FlgN and a Three-Helix Minibinder: A Walk Through the Interface, One Variant at a Time

Our target is FlgN from Pseudobutyrivibrio, a protein whose family is known for chaperoning flagellar parts before export. The sequence shown may be one domain of it.

Target, FlgN: MASLMDELLLTMDGETEQYEKLISLNGEKKDSIIHKKLDVLEAITAQEQAIADSLLELEKRRVKLLGSIATVMGHDGEQISVSWMIDNLSNQPVEQQQLINARGRLKEAASNVQVLNNQVQALLRQALEMVDFDIQLIKSIKQAPQTSNYGRDANTTGSVLSRSGFDAKQ

The binder is a 69-residue minibinder, and this is the first baseline.

Starting binder: MKKKKTKKYKKPVSKARKKPFSQFKKAMKAAKDDGDDDDDDEKFKFKLLGIHLFDLWLRFIIAVRLFEI

This is the structural model for those sequences.
């Protein structure tokens, strides 16, 4: 139990450190999106992918440790949570407080990453819209006829609605 | 009996648990299949889209983990 608790606390602090690494990359990531520094953005995303892989391993380890702790506490085969453990450690106040503190740090770091990820999401959507507009503009310029639509009957495709089948239900 | 070839750790873990990043890589490879140089704007768009998909996946994973803690 005590060594399982120590491993759980270390694993949770390891998760917090990985979220803090994601936080530390955020400023340069936003700058790279705004200023279209694609090589920088790709390098940052590769680092984030490695951090996400580490987080998945640590989360898997935390779940496994919680399973082992559940067995020791007489709840074999049950998946307990960190919150459940805190509620069930009232007779061990030092360990309870350590777990409260680690959970608090982990939740705060993960919540901060979530907020920053929302900001990056908005910037990426804007960047994608601008690129898509540029692509459509270039296609329009390259495909524009010399006579333009004002000098030509643009309604030569009136038969487009004549797909035989009843497609009038629009 | 050929027990030396039956190391099992090489299969179930990677198959049963797809990394969302590998799904992102598959999408990028499919888009790259017609990557000529004259489509640099479209190539740039696909790179941004891939990064956007990774960040959507990250948002989902974090939300699930916040709930589990």
């Amino acid at each position: 139990m005590a060594s399982l608790m120590d491993e759980l606390l270390l694993t949770m602090d390891g998760e917090t450190e990985q979220y803090e690494k994601l936080i530390s990359l955020n400023g340069e990531k936003k700058d790279s999106i705004i200023h279209k520094k694609l090589d920088v953005l790709e390098a940052i995303t590769a680092q984030e992918q490695a951090i996400a892989d580490s987080l998945l391993e640590l989360e898997k380890r935390r779940v496994k440790l919680l399973g082992s702790i559940a067995t020791v506490m007489g709840h074999d085969g049950e998946q307990i949570s960190v919150s459940w453990m805190i509620d069930n450690l009232s007779n061990q106040p030092v360990e309870q407080q350590q777990l409260i503190n680690a959970r608090g740090r982990l939740k705060e770091a993960a919540s901060n990453v979530q907020v920053l990820n929302n900001q990056v999401q908005a910037l990426l959507r804007q960047a994608l819209e601008m690129v898509d507009f540029d692509i459509q503009l270039i296609k329009s310029i390259k495909q524009a006829p010399q006579t333009s639509n004002y000098g030509r009957d643009a309604n030569t495709t009136g038969s487009v609605l004549s797909r035989s089948g009843f497609d009038a239900k629009q | 009996m050929k027990k030396k070839k039956t190391k099992k750790y090489k299969k179930p873990v990677s198959k049963a648990r797809k990394k969302p990043f590998s799904q992102f890589k598959k999408a990028m490879k499919a888009a790259k299949d017609d990557g000529d140089d004259d489509d640099d704007d479209e190539k740039f768009k696909f790179k941004l889209l891939g990064i956007h998909l990774f960040d959507l996946w990250l948002r989902f994973i974090i939300a699930v983990r916040l709930f589990e803690i």

Every structure and every outcome I describe is computed; nobody has measured an affinity here.

The target offers a largely helical surface. Greasy residues such as Leu38, Leu41, Leu124, Leu128 and Leu106 sit among charged and polar ones such as Lys29, Glu59, Asn117 and Gln121. The binder answers mostly with its long third helix, residues 38 to 66 or so, and with the short tail after it. In the starting model, binder Phe54 and Trp57 pack near target Ala52, binder Asp55 forms a salt bridge with target Lys29, and binder His52 hydrogen-bonds to target Gln121. Throughout, substitutions are in the binder, and the residues they touch are the target's.

The first variant combines leucine 58 to tyrosine, isoleucine 62 to tryptophan and isoleucine 69 to aspartate. Leu58 lightly touches Leu22 and Asn117; Ile62 packs on Ala110 and Val113; Ile69 packs on Arg103, Leu106 and Lys107, with a backbone hydrogen bond to Ser83. Should these three be adopted, the target is predicted to be held more weakly, so the baseline stays. The model gives no trustworthy placement, hence no new contacts to read. One likely factor is the charged aspartate replacing a greasy residue beside Leu106, but the three came together.

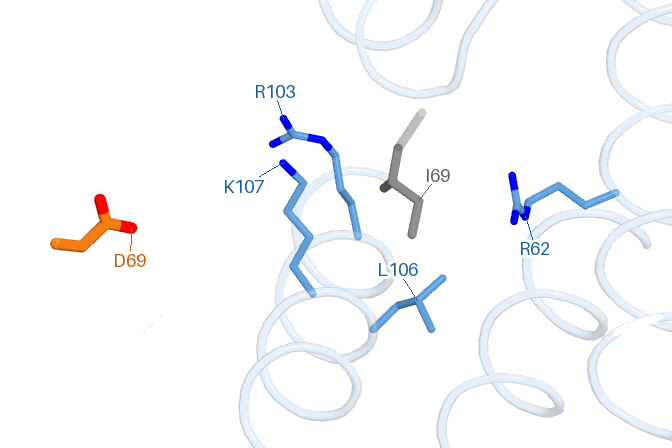
Isoleucine 69 to aspartate, old side chain gray and new one orange, with target residues Arg62, Arg103, Leu106 and Lys107 in blue. In every panel, a dashed line is a polar contact in that particular model; some don't hold up in repeat predictions, and the text doesn't count them.

Next come arginine 17 to leucine, aspartate 41 to leucine, phenylalanine 44 to leucine and isoleucine 51 to threonine. Arg17 grazes Leu56, Asp41 packs on Ile135, Phe44 on Leu38 and Val131, and Ile51 on Leu41, Thr45 and Leu124. When all four are introduced into the baseline, predicted binding holds about steady, and they are not carried forward. Leu41 now reaches Asp134, Ile135 and Ile138, while Thr51 keeps only Leu124. Perhaps the greasy contact gained at 41 offsets what the smaller, more polar threonine gives up.

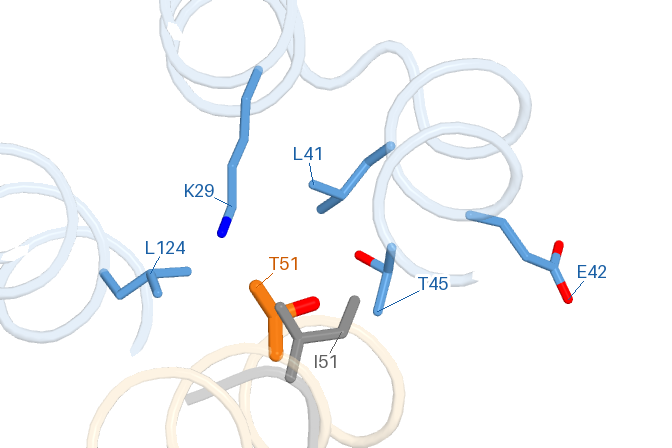
Isoleucine 51 to threonine, with target residues Lys29, Leu41, Glu42, Thr45 and Leu124.

Now two phenylalanines: leucine 48 to phenylalanine, from a residue packed on Ala127 and Leu128, and isoleucine 62 to phenylalanine, from one packed on Ala110 and Val113. The thing to know about this pair is that it is predicted to weaken the interaction with the target; the baseline is unchanged. Again the pose is too uncertain to read. The larger rings may not fit where leucine and isoleucine did.

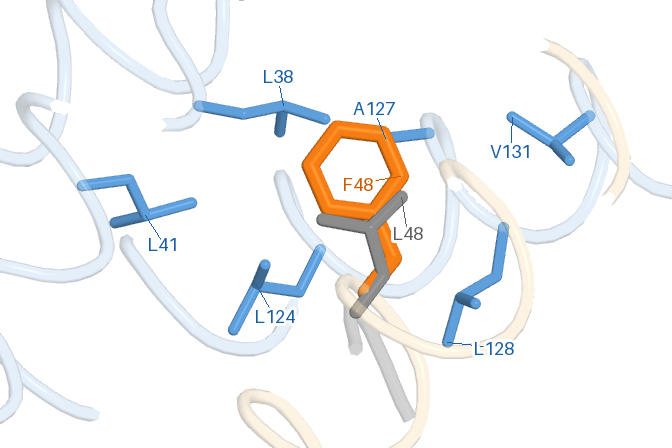
Leucine 48 to phenylalanine, with target residues Leu38, Leu41, Leu124, Ala127, Leu128 and Val131.

The next variant carries glutamate 42 to tyrosine and arginine 59 to asparagine. Glu42 packs on Ile135 and forms a salt bridge with Lys139; Arg59 hydrogen-bonds to Asn118. Consequence of the two together: strengthened binding, by prediction, and both join the baseline. Tyr42 keeps Ile135 without the salt bridge, and Asn59 lightly touches Gln114, Asn117, Asn118 and Gln121. Tyrosine's aromatic ring may suit Ile135, though the pair can't be separated.

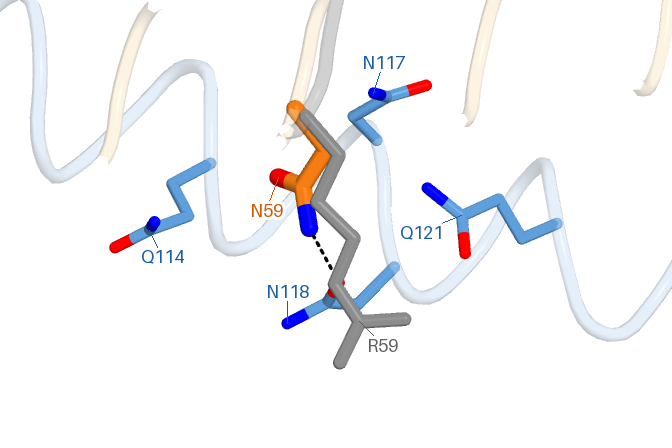
Arginine 59 to asparagine, with target residues Gln114, Asn117, Asn118 and Gln121.

On that baseline we try lysine 2 to threonine, lysine 45 to leucine, leucine 48 to arginine and arginine 65 to tyrosine. Lys2 has no steady contact. Lys45 packs on Val131 and Ile135 and pairs with Asp132, Leu48 packs on Ala127 and Leu128, and Arg65 forms a salt bridge with Glu59. If the binder undergoes all four, its complex with the target is predicted to form far less readily, and the baseline stays. No reliable pose emerges. A charged arginine at 48, facing Ala127 and Leu128, is a plausible culprit, but not an isolated one.

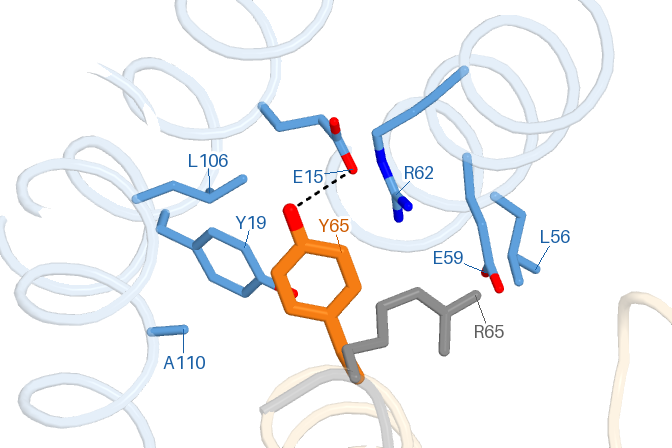
Arginine 65 to tyrosine, with target residues Glu15, Tyr19, Leu56, Glu59, Arg62, Leu106 and Ala110.

It is phenylalanine 21 to leucine and aspartate 55 to phenylalanine that are evaluated next. Phe21 packs on Gln49; Asp55 pairs with Lys29 and makes backbone hydrogen bonds to Asn117 and Gln121, despite sitting near the like charge of Glu48. The resulting binder is, by prediction, a looser one than the baseline, which remains. The new contacts can't be read with confidence. Losing the negative partner of Lys29 is the likeliest cost.

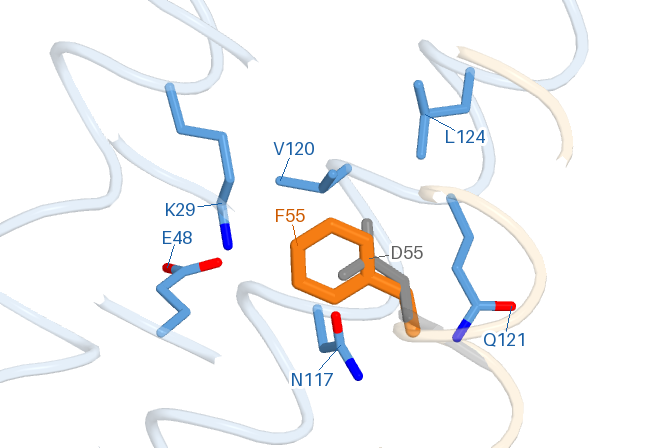
Aspartate 55 to phenylalanine, with target residues Lys29, Glu48, Asn117, Val120, Gln121 and Leu124.

Lysine 2 to tyrosine, tyrosine 42 to tryptophan and asparagine 59 to leucine follow. Lys2 touches nothing steadily, Tyr42 packs on Ile135, and Asn59 brushes Gln114, Asn117, Asn118 and Gln121. Should this trio be adopted, the target is expected to be held more weakly; we keep the baseline. The pose is unreliable, so the contacts offer no explanation, and no single substitution can be blamed.

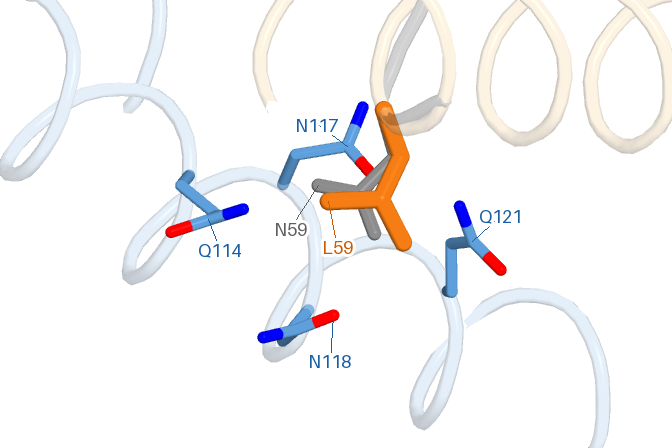
Asparagine 59 to leucine, with target residues Gln114, Asn117, Asn118 and Gln121.

Now a lone substitution, lysine 47 to leucine. Lys47 packs on Leu38 and forms a salt bridge with Glu42. When leucine is introduced into the baseline, predicted binding improves, and it is carried forward. Leu47 packs on Leu41 and Glu42, while binder Phe44 gains Ile33 and Lys36 and binder Leu48 gains Ile33. The salt bridge is gone, so greasy packing seems worth more here.

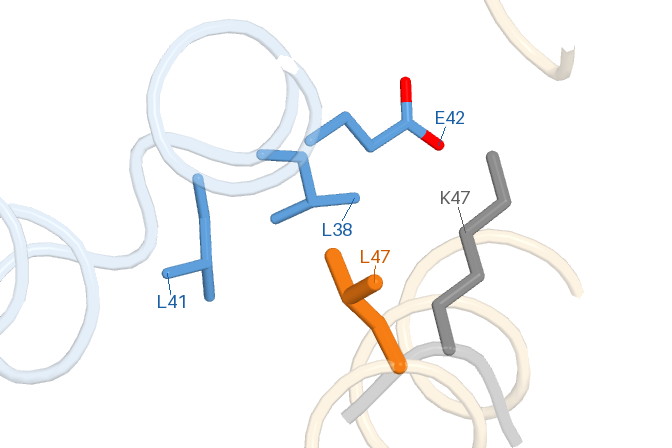
Lysine 47 to leucine, with target residues Leu38, Leu41 and Glu42.

Far from the main contacts, we try lysine 4 to serine; Lys4 has no steady partner on the target. The thing to know about this one is that it is predicted to leave the interaction much as it was, and the baseline stays. Ser4 finds no steady partner either, which fits a position outside the interface.

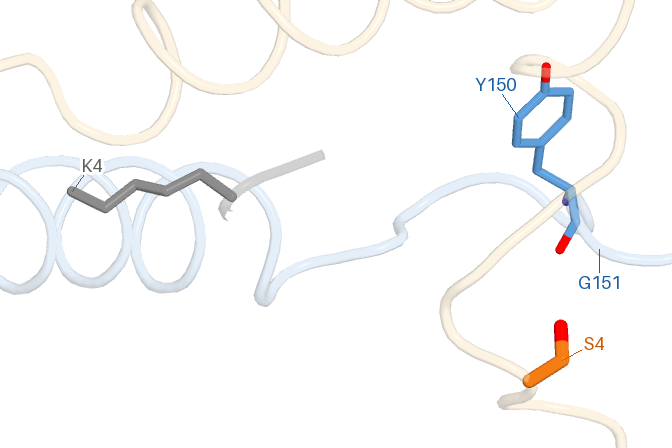
Lysine 4 to serine, with target residues Tyr150 and Gly151.

Next, aspartate 40 to arginine, glutamate 68 to leucine and isoleucine 69 to leucine. Asp40 grazes Leu38; Glu68 sits near the like charge of Glu59; Ile69 packs on Val82, Arg103, Leu106 and Lys107 and shares backbone hydrogen bonds with Ser83. Consequence of the three: strengthened binding, as modelled, and all become part of the baseline. Arg40's side chain hydrogen-bonds to the backbone of Lys36, Leu68 lightly meets Ser81, and Leu69 keeps its packing and adds Arg62. Removing the repulsion at 68 may help, but credit belongs to the group.

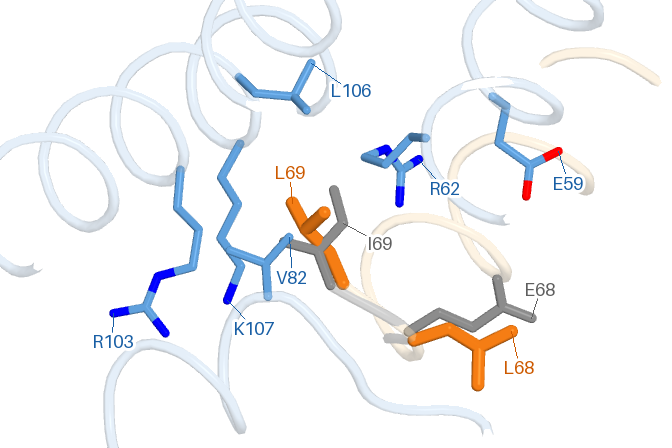
Isoleucine 69 to leucine and glutamate 68 to leucine, with target residues Glu59, Arg62, Val82, Arg103, Leu106 and Lys107.

Four more: lysine 11 to glutamine, phenylalanine 21 to aspartate, alanine 63 to isoleucine and leucine 66 to phenylalanine. Lys11 has no steady contact, Phe21 packs on Gln49, Ala63 grazes Gln114, and Leu66 packs on Lys107 and Ala110. If the binder undergoes these, its complex is predicted to form less readily, so the baseline holds. Phe66 keeps both partners and Ile63 still only grazes Gln114, but Asp21 loses Gln49. That lost aromatic packing may matter, though the set is not separable.

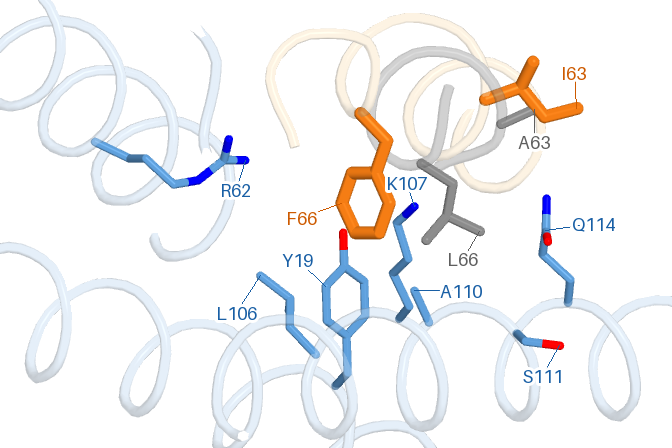
Leucine 66 to phenylalanine and alanine 63 to isoleucine, with target residues Tyr19, Arg62, Leu106, Lys107, Ala110, Ser111 and Gln114.

It is asparagine 59 to phenylalanine, alanine 63 to lysine, arginine 65 to leucine and leucine 66 to methionine that we evaluate now. Asn59 packs on and hydrogen-bonds with Asn117, and also contacts Gln114 and Asn118; Ala63 grazes Gln114; Arg65 pairs with Glu59; Leu66 packs on Lys107 and Ala110. The resulting binder is predicted to be tighter than the baseline, and replaces it. Phe59 still packs on Gln114 and Asn117, Leu65 packs on Leu55, Leu56 and Glu59, and Met66 reaches Tyr19, Leu106 and Ala110. The added greasy contact probably outweighs the lost salt bridge, without telling us which substitution matters most.

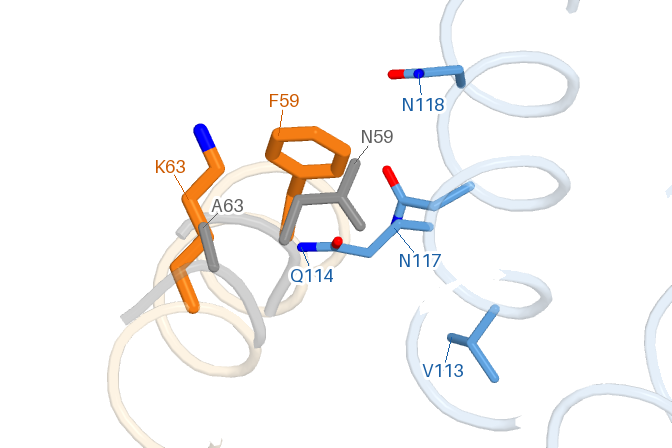
Asparagine 59 to phenylalanine and alanine 63 to lysine, with target residues Val113, Gln114, Asn117 and Asn118.

Position 55 returns alone, as aspartate 55 to isoleucine. Asp55 still pairs with Lys29 and has a backbone hydrogen bond to Asn117. Should isoleucine be adopted, the target is predicted to be held more weakly, and the baseline stays. Ile55 packs on Asn117 and Val120, yet the salt bridge is lost, and an uncharged side chain can't replace it.

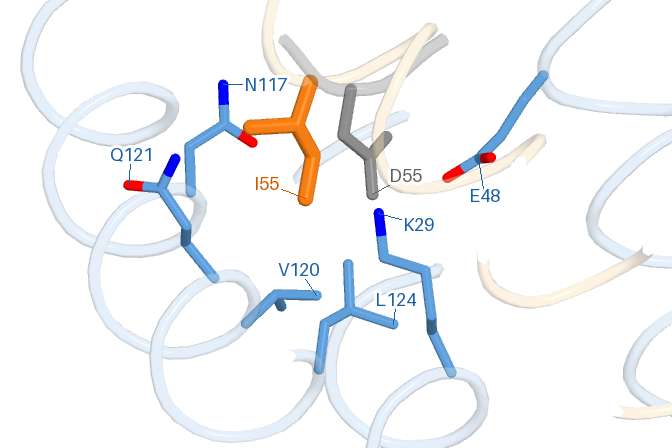
Aspartate 55 to isoleucine, with target residues Lys29, Glu48, Asn117, Val120, Gln121 and Leu124.

Methionine 66 to tryptophan is also tested alone; Met66 packs on Tyr19, Leu106 and Ala110. When tryptophan is introduced into the baseline, predicted binding declines, and it is set aside. The modelled pose shifts, and Trp66 packs only on Lys107. Tryptophan is probably too bulky here.

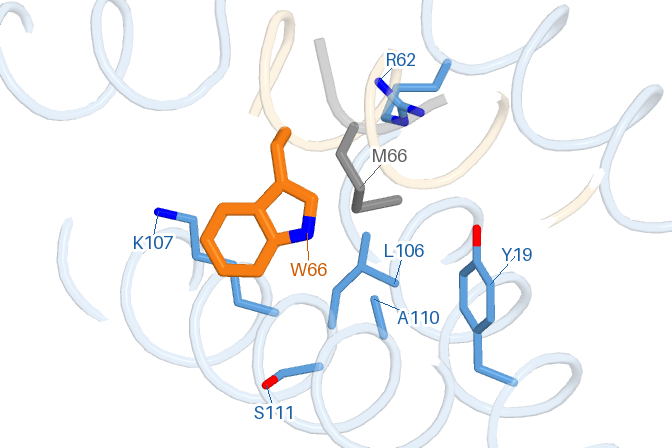
Methionine 66 to tryptophan, with target residues Tyr19, Arg62, Leu106, Lys107, Ala110 and Ser111.

Then leucine 58 to alanine, where Leu58 only lightly touches Leu22, Ala52 and Asn117. The thing to know about it is that it is predicted to weaken the interaction greatly; the baseline stays. Ala58 keeps just a light touch on Asn117. Lost greasy bulk is a plausible part of the story, but such slight contacts don't fully explain so large a drop.

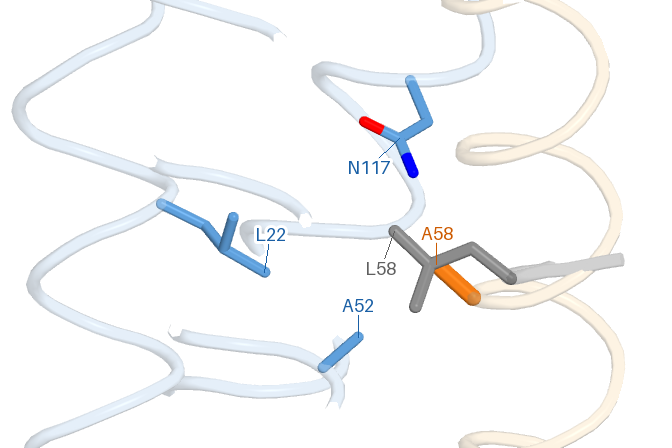
Leucine 58 to alanine, with target residues Leu22, Ala52 and Asn117.

Aspartate 38 to glutamate comes with phenylalanine 54 to threonine. Asp38 pairs with Lys142; Phe54 packs on Glu48, Gln49 and Ala52. Consequence of the pair: weakened binding, by prediction, and no change of baseline. Glu38 keeps the salt bridge and adds Ile138, while Thr54 loses Ala52, the pose shifts, and binder Trp57 lets go of Ala52 and Leu56. Threonine's smaller side chain is the likelier problem.

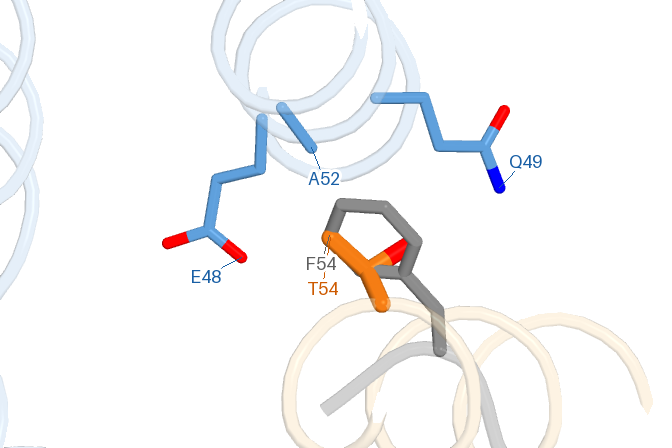
Phenylalanine 54 to threonine, with target residues Glu48, Gln49 and Ala52.

Next, tyrosine 42 to tryptophan, leucine 47 to phenylalanine, histidine 52 to leucine and leucine 56 to glycine. Tyr42 packs on Ile135, Leu47 on Leu38, Leu41 and Glu42, and Leu56 on Gln121, to which His52 hydrogen-bonds. If the binder undergoes all four, its complex is expected to form less readily, and the baseline remains. Trp42 and Phe47 keep their partners; Leu52 packs on Gln121, Leu124 and Arg125 but loses the hydrogen bond, and Gly56 barely meets Gln121. Glycine's missing side chain may contribute, among four candidates.

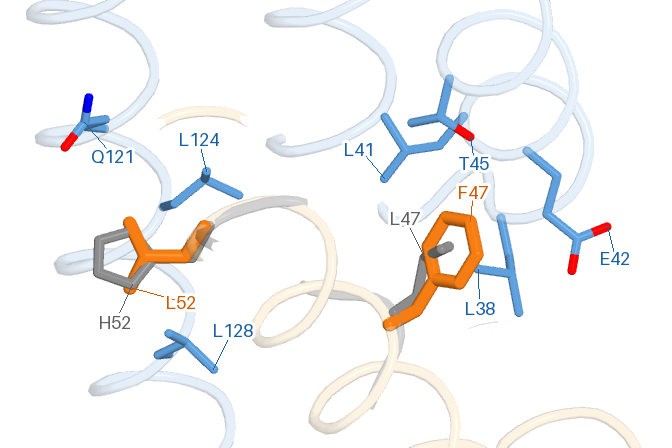
Leucine 47 to phenylalanine and histidine 52 to leucine, with target residues Leu38, Leu41, Glu42, Thr45, Gln121, Leu124 and Leu128.

It is aspartate 41 to alanine that is evaluated next, from a residue packed on Ile135. The resulting binder is predicted to be about as tight as the baseline, which is kept. Ala41 only grazes Val131, Ile135 and Ile138, so the aspartate's charge seems to contribute little.

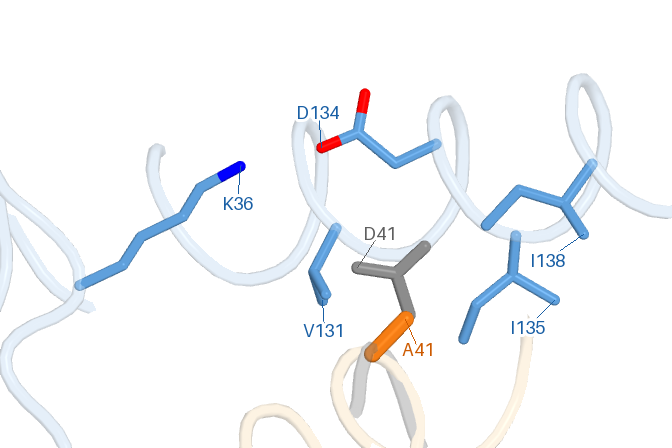
Aspartate 41 to alanine, with target residues Lys36, Val131, Asp134, Ile135 and Ile138.

That was the last variant. The overall best is the baseline formed when phenylalanine 59, lysine 63, leucine 65 and methionine 66 came in, on top of tyrosine 42, leucine 47, arginine 40 and leucines 68 and 69. It is predicted to bind far better than the starting design.

Best binder: MKKKKTKKYKKPVSKARKKPFSQFKKAMKAAKDDGDDDDRDYKFKFLLLGIHLFDLWLFFIIKVLMFLL

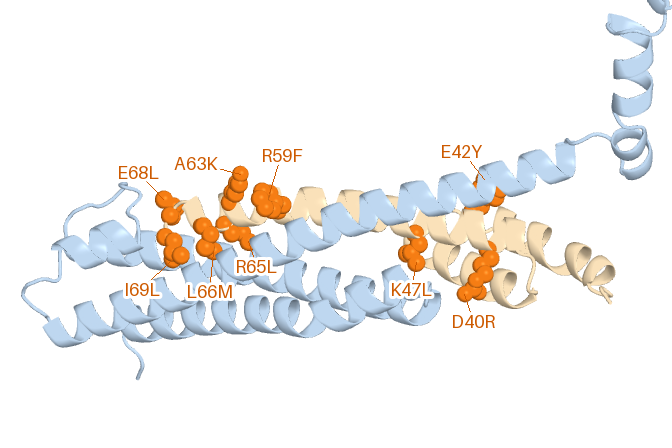
The whole final complex, target pale blue and binder pale orange, with side chains that differ from the start shown as orange spheres.

So what does this target want from a binder, as far as the predictions go? They favor a long helix with greasy side chains along it. The clearest case is position 47, where leucine beat lysine on its own, facing Leu38, Leu41 and Glu42. Position 58 wants more than alanine, and 66 favors methionine over tryptophan. Asp55 should stay acidic opposite Lys29: isoleucine cost binding alone, and phenylalanine did so in company.

Other lessons are softer, because substitutions travelled together. Leucine at 48, isoleucine at 62 and phenylalanine at 54 look worth keeping. Tyrosine at 42, phenylalanine at 59, and leucine at 65, 68 and 69 all arrived in favorable groups, as did arginine at 40, beside the Lys36 backbone. His52, linked to Gln121, is a sensible one to retain. Positions 4 and 41 appear tolerant. What the predictions advise against is oversized rings at 66, probably charge at 48, and trading away the salt bridge at 55 for grease.